# Minibinder designs against endoribonuclease YbeY

The target was endoribonuclease YbeY from a Planctomycetales bacterium.

Target sequence: MDIEVNNRQQLLAVDESQICAQIRQLLAEEGVRRGEVSVAIIDDAEIHELNRIHLQHDYPTDVLSFVLERDGDFLIGEVIVSAEMALSRCCEYDWSAECELALYWIHGVLHLVGYRDKLEADVIVMRQREQHYLQRFGRDASRNAASLDRNLDRA

Starting binder sequence: RRREIEEAMEEIERAFREIARSNPDVVRASPETVEIYRRAIDILRRHLEIPEERERLAEALLESMASGGMSFILYYLLFRIVRALFRRLLRRQ

The predicted pose of the binder on its target:
Amino acid sequence: MDIEVNNRQQLLAVDESQICAQIRQLLAEEGVRRGEVSVAIIDDAEIHELNRIHLQHDYPTDVLSFVLERDGDFLIGEVIVSAEMALSRCCEYDWSAECELALYWIHGVLHLVGYRDKLEADVIVMRQREQHYLQRFGRDASRNAASLDRNLDRA
Amino acid sequence: RRREIEEAMEEIERAFREIARSNPDVVRASPETVEIYRRAIDILRRHLEIPEERERLAEALLESMASGGMSFILYYLLFRIVRALFRRLLRRQ
Repeated sequence: MDIEVNNRQQLLAVDESQICAQIRQLLAEEGVRRGEVSVAIIDDAEIHELNRIHLQHDYPTDVLSFVLERDGDFLIGEVIVSAEMALSRCCEYDWSAECELALYWIHGVLHLVGYRDKLEADVIVMRQREQHYLQRFGRDASRNAASLDRNLDRA
Repeated sequence: RRREIEEAMEEIERAFREIARSNPDVVRASPETVEIYRRAIDILRRHLEIPEERERLAEALLESMASGGMSFILYYLLFRIVRALFRRLLRRQ
């Protein structure tokens, strides 16, 4: 299982090797054992460009995820998150920007694995898995950050 | 033919290595590199049923690359899509 974290921004300090290790733990727990997962950490301008090209949305977003191949325990995927969005939104939820960013890549990687969040029942499961990994990784989730009213990855 | 597929994949990987060597923020692909990706996608279409959503994303990224500079992350995504499809095709052969 090859995992790469590609930090291309300077607004928020990140520990790339720690994030790699945490993604490896998440993927192993979810039964994904083979493939390649890449997480890119960028700013609002770059994620806005991709959002415009892919979804024709002329605004930045917090997280995008792309499943390139999936077959059993084999996964090739890409998650792209905005550290700038994490910096601007963390105050809304009373936690650090690092915790907000972790929610973004946890959410994105859970999408790669196959968790959904379009139906209300799916959202409940997604939020439970997000909370599980936030706690597993020592990131105290505020009650506001764990709210079901929170919308990530607006399609 | 398998040799055509292997040569196309090799061209894609070589182009990526050359661009990635400097770890750029913006990729300004040469007309030659754009043609390498166009030929690669044409080969993939002839031999593989490409998932529709993935094909549309690859075409949009290629069009962006052909229009001028693109961020390295977008170029990397295009490269990963094309490489994954070639590896899938070689597994079938």

All structures and binding outcomes here were computed rather than measured.

## Helix 4 and the target's glutamates

Binding with D25W, M70V and R80V together was predicted to worsen sharply. In the starting design, the binder's Asp25 formed a salt bridge with target Arg8, while Met70 only grazed target Glu49. Binder Arg80, on helix 4, paired with target Glu36 and Glu78, hydrogen-bonded to the backbone of Glu36 and Gly77, and rested against Leu68. The mutant could not be placed reliably on the target. Valine cannot supply arginine's polar contacts, which made R80V a plausible cause, but the three changes were not separated. The starting design remained the running best.

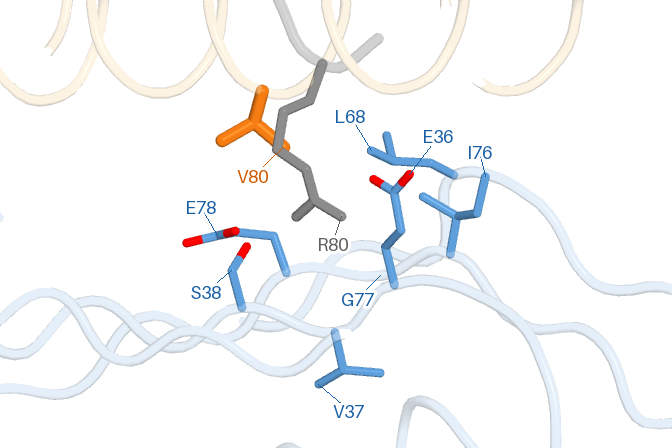
R80V near target Glu36, Leu68, Gly77 and Glu78, with the old side chain in gray, the new one in orange and target residues in blue. Only one of the repeated predictions is pictured each time, with dashes for its possible hydrogen bonds; the text goes by what most predictions agree on, which may be fewer bonds.

The takeaway for S64E was that predicted binding held steady. The binder's Ser64, on helix 3, had only brushed target Ile53. Glutamate lay against Ile53 and formed a salt bridge with target Arg52, but it also brought a negative charge close to Glu49. Attraction and repulsion may have cancelled, and the change was not kept.

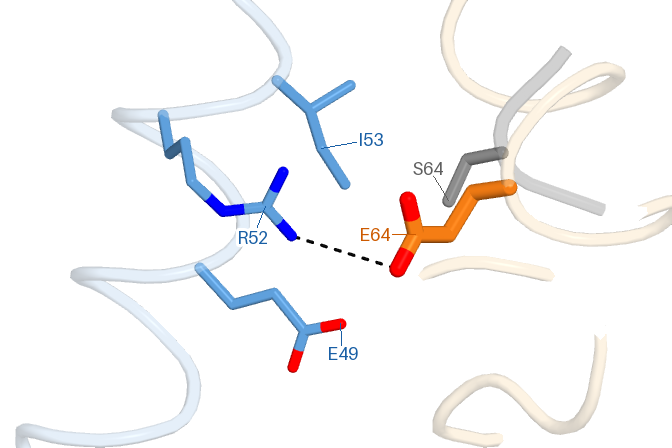
S64E beside target Glu49, Arg52 and Ile53.

Once the binder acquired A84D, its complex with the target was expected to be less stable. Ala84, on helix 4, had sat at the edge of contact with target Glu69 and Ile76. Aspartate placed a like charge near Glu69 with no compensating salt bridge, and binder Ile81 lost contact with target Leu68. Repulsion was the likely cause, and alanine stayed.

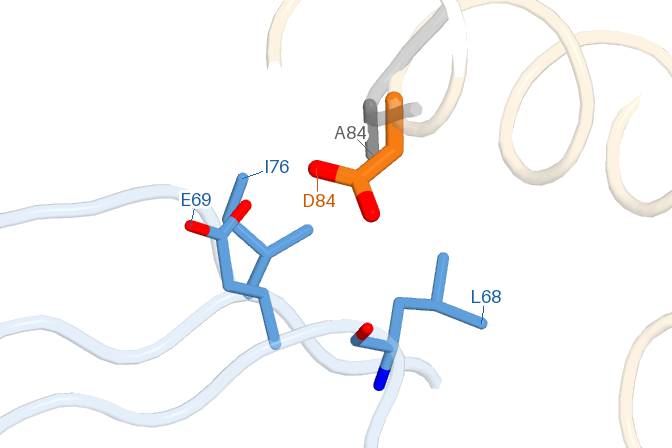
A84D with target Leu68, Glu69 and Ile76.

## Around target Leu68 and Arg8

When I81Y was introduced into the running best, modelled binding was greatly weakened. The binder's Ile81 had nestled against target Leu68, which the tyrosine hardly reached. On helix 3, binder Arg54 also lost its hold on Leu68, and Leu57 came away from target Phe66. Despite some new contacts along helix 4, the larger ring seemed to disturb how both helices sat on this hydrophobic patch. The mutant was dropped.

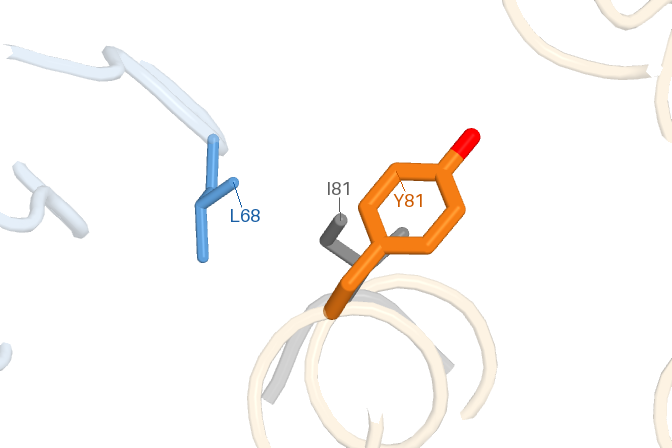
I81Y next to target Leu68.

The binder carrying F72Y outperformed the running best in predicted binding. Both rings lay against target Arg8 from helix 4, and binder Arg54 gained a hydrogen bond to the backbone of target Val67. Tyrosine preserves an aromatic face for arginine while adding a polar tip, but its hydroxyl showed no hydrogen bond to the target, so the contacts did not clearly explain the gain. This mutant became the running best.

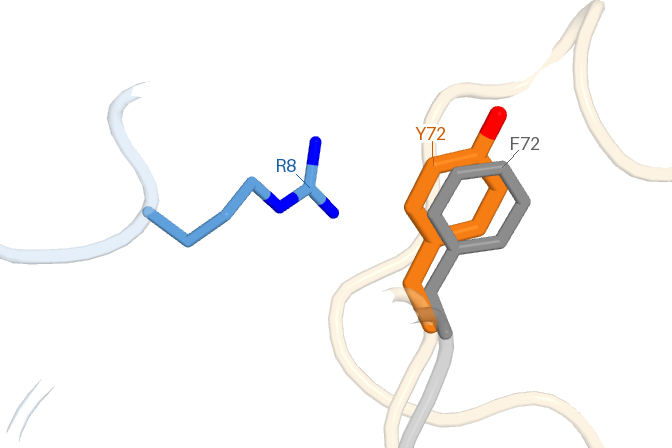
F72Y alongside target Arg8.

What the R54L mutant did to computed binding was improve it. The binder's Arg54 had touched target Leu68 and hydrogen-bonded to the backbone of Val67 and Leu68. Leucine gave up those bonds and kept the nonpolar contact, while binder Arg80 settled against target Ser38 and Ala84 against target Ile76. A compact hydrophobic side chain apparently suited Leu68 better than a long charged one, which is costly to strip of water. R54L was carried forward along with F72Y.

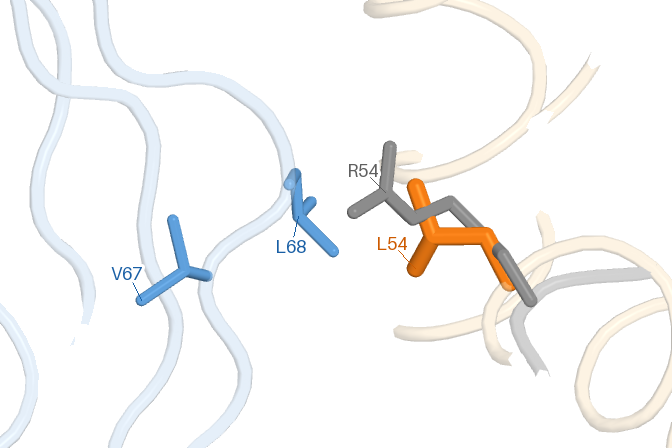
R54L with target Val67 and Leu68.

## The target's helical face and neighboring strands

Binding with L74G was predicted to hold. The binder's Leu74, on helix 4, had leaned on Glu49 and Leu50 in a target helix, whereas glycine made no lasting contact. Binder Pro24, Asp25 and Ile73 also let go of target Arg8. In exchange, Ile73 gained contact and a backbone hydrogen bond with target Glu46, and binder Tyr76 bonded to Ser38. This rearrangement may have offset the losses, but it brought no advantage, and leucine was retained.

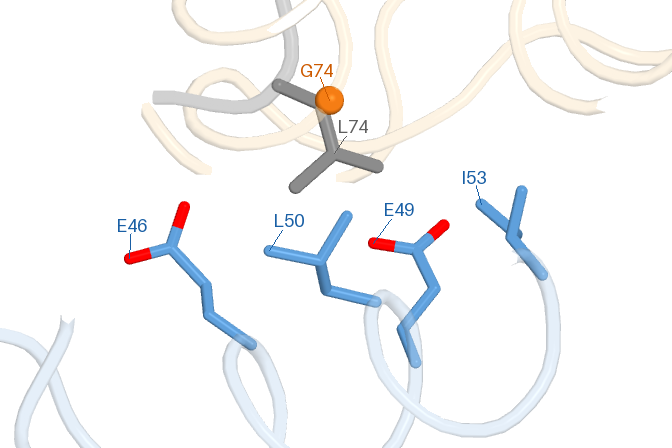
L74G facing target Glu46, Glu49, Leu50 and Ile53.

For I73Y, the takeaway was a steep deterioration in predicted binding. The binder's Ile73 had fitted against target Arg8, Ala40 and Ile42. Tyrosine kept these partners, reached target Ile80 and hydrogen-bonded to Glu78, yet the binder's loop residues Asn23, Pro24 and Asp25 all lost their bonds to Arg8. Much of that loop contact had also vanished with L74G at no net cost, so poor accommodation of the bulky ring probably mattered too. The change was discarded despite its extra local contacts.

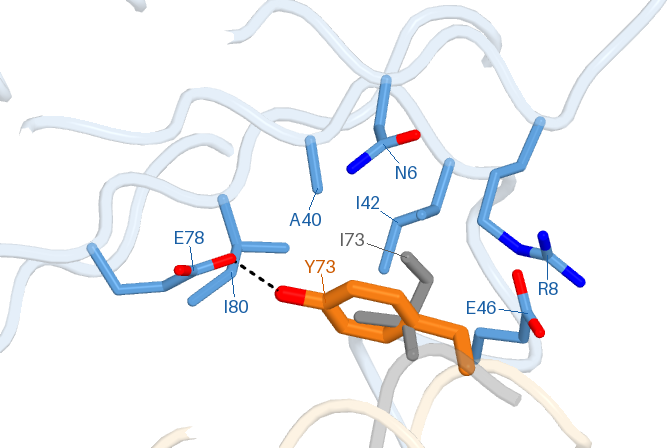
I73Y among target Arg8, Ala40, Ile42, Glu78 and Ile80.

With L57Y in the binder, the complex was modelled as less stable. Leu57, on helix 3, had rested on target His54 and Phe66. Tyrosine did the same and added a hydrogen bond to His54. However, binder Arg80 lost its backbone bonds to target Glu36 and Gly77 and its contact with Ser38, though it gained packing with Glu78. The bigger residue may have nudged the neighboring helix out of its preferred position. The running best was unchanged.

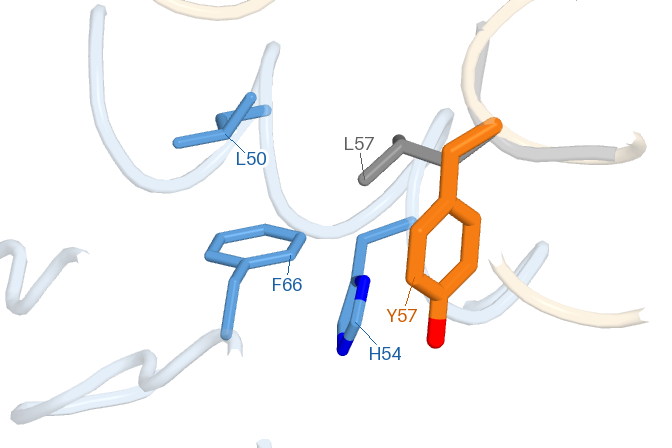
L57Y near target Leu50, His54 and Phe66.

## Charged and aromatic positions along helix 4

When R87K was introduced into the running best, expected binding was left essentially unchanged. Lysine preserved the salt bridge that the binder's Arg87 had made with target Glu36, and a few contacts shifted elsewhere. Either positive side chain seemed adequate here, and arginine was kept.

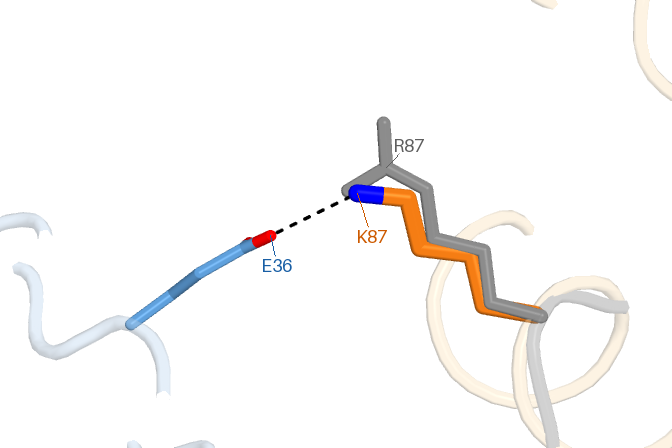
R87K opposite target Glu36.

The binder carrying Y72H, I81H and R88E fell far short of the running best in predicted binding. Binder Tyr72 had contacted target Arg8, Ile81 had contacted Leu68, and Arg88 had lain against Glu69. No trustworthy bound structure emerged for the mutant. A polar ring at position 81 and an acid near Glu69 echoed the setbacks with I81Y and A84D, but no single change could be blamed. All three were set aside.

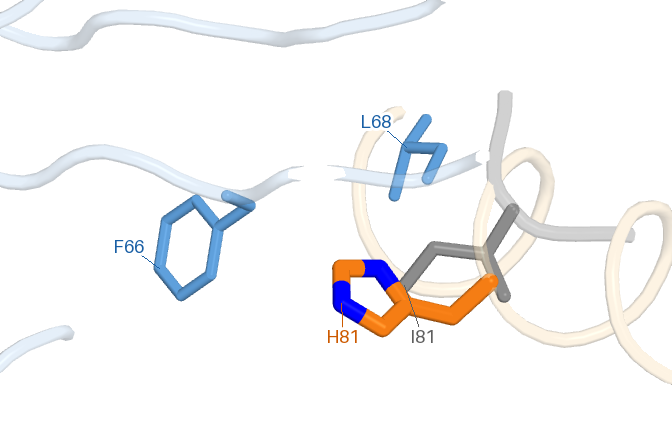
I81H beside target Phe66 and Leu68.

What the mutant combining I12T, I73V and Y76R did to modelled binding was strengthen it. Binder position 12, on helix 1, had no persistent target contact before or after. Val73 kept isoleucine's contacts with target Arg8, Ala40 and Ile42 and added Glu46, to which binder Ser71 now hydrogen-bonded. Binder Tyr76 had offered a hydrogen bond to target Glu4, whereas Arg76 formed salt bridges with Glu4 and Glu78 and a hydrogen bond with Ser38. A positive charge between these acidic strand residues was an appealing explanation, although the smaller valine may also have helped and no change was tested alone. All three entered the running best.

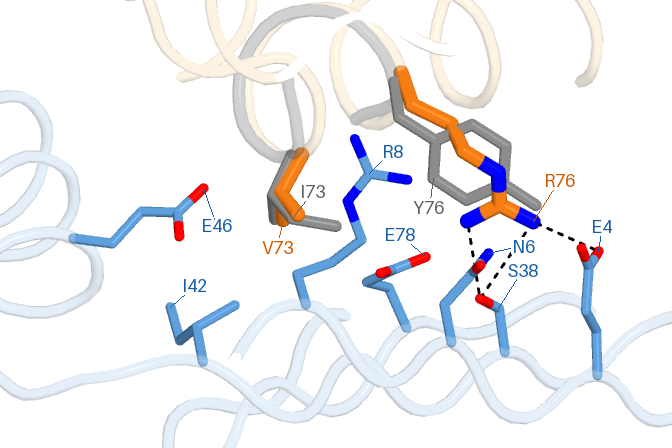
I73V and Y76R with target Glu4, Arg8, Ser38, Ile42, Glu46 and Glu78.

## The binder's loops and the Glu36–Glu78 patch

Binding with D25E, A60H and M70W was computed to worsen. Binder Glu25 kept aspartate's charge but lost the salt bridge to target Arg8, barely reaching it. On helix 3, where Ala60 had only skimmed target Ile53, histidine pressed against that residue and hydrogen-bonded to its backbone. Binder Trp70 lacked even methionine's faint contact with target Glu49. The new contacts did not yield a net gain, and the source of the decline was unresolved. None of the changes was adopted.

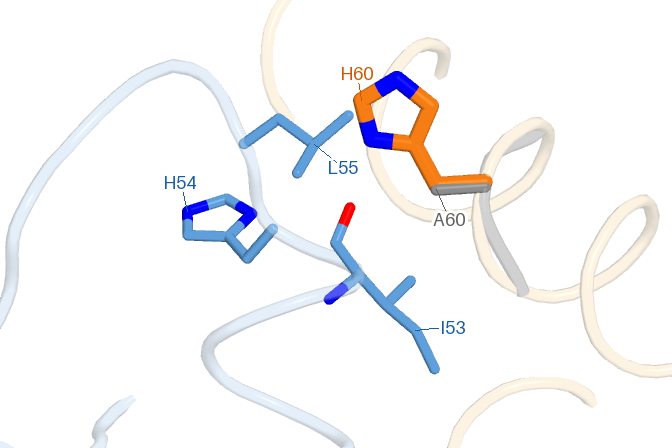
A60H near target Ile53, His54 and Leu55.

The takeaway for R80I was that predicted binding deteriorated. Isoleucine maintained the contact with target Leu68 but surrendered binder Arg80's salt bridges to Glu36 and Glu78 and its bond to the Gly77 backbone. Binder Ser71 also lost its hydrogen bond to target Glu46. This suggested that hydrophobic contact alone could not replace arginine's charge and reach, consistent with the earlier mutant containing R80V. Arg80 stayed.

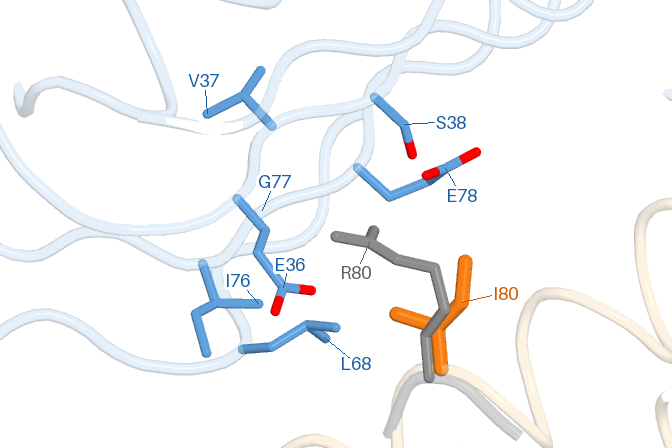
R80I with target Glu36, Leu68, Gly77 and Glu78.

After the binder acquired D25Q, the complex was expected to be about as stable as before. Glutamine made only glancing contact with target Arg8, in place of Asp25's salt bridge. That loop interaction therefore seemed to contribute little, and its loss alone probably did not explain the declines with the mutants containing D25W or D25E. Aspartate was retained.

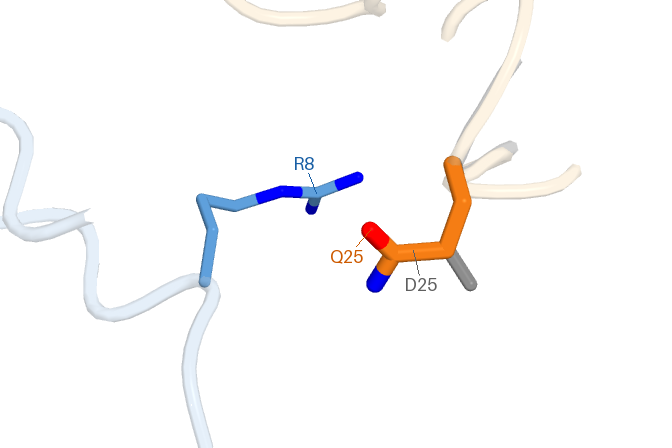
D25Q near target Arg8.

## The whole interface

The best design carried I12T, R54L, F72Y, I73V and Y76R. It was predicted to bind far better than the starting design, with a confidently modelled interface.

Final binder sequence: RRREIEEAMEETERAFREIARSNPDVVRASPETVEIYRRAIDILRRHLEIPEELERLAEALLESMASGGMSYVLYRLLFRIVRALFRRLLRRQ

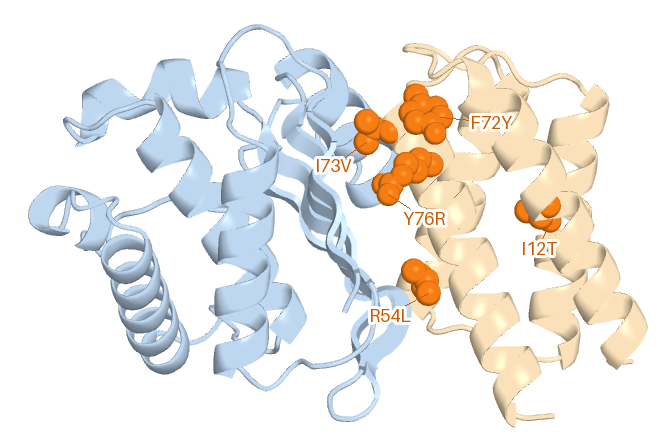
The whole final complex, with the target in pale blue, the binder in pale orange and side chains that differ from the start as orange spheres.

The predictions favored a positively charged helix 4 facing the target's acidic strands. Binder Arg80, spanning target Glu36 and Glu78, had the most direct support, while Arg76, spanning Glu4 and Glu78, arrived in a favorable combination. Binder Arg83 and Arg87 also paired with Glu36, with lysine acceptable at 87, and Arg88 and Arg91 paired with Glu69.

Beside these charges, the predictions favored aliphatic side chains of modest size: binder Leu54 and Ile81 against target Leu68, Leu57 against His54 and Phe66, and valine or isoleucine at 73 against Ala40 and Ile42. Tyrosine was preferred to phenylalanine at binder position 72, next to target Arg8. Positions 25, 64 and 74 tolerated the single changes tried.

The predictions argued against tyrosine at binder positions 57, 73 and 81, an acid at 84 near target Glu69, and a hydrophobic replacement for Arg80. An extra local hydrogen bond was not enough to favor a mutant when the rest of the interface lost its fit.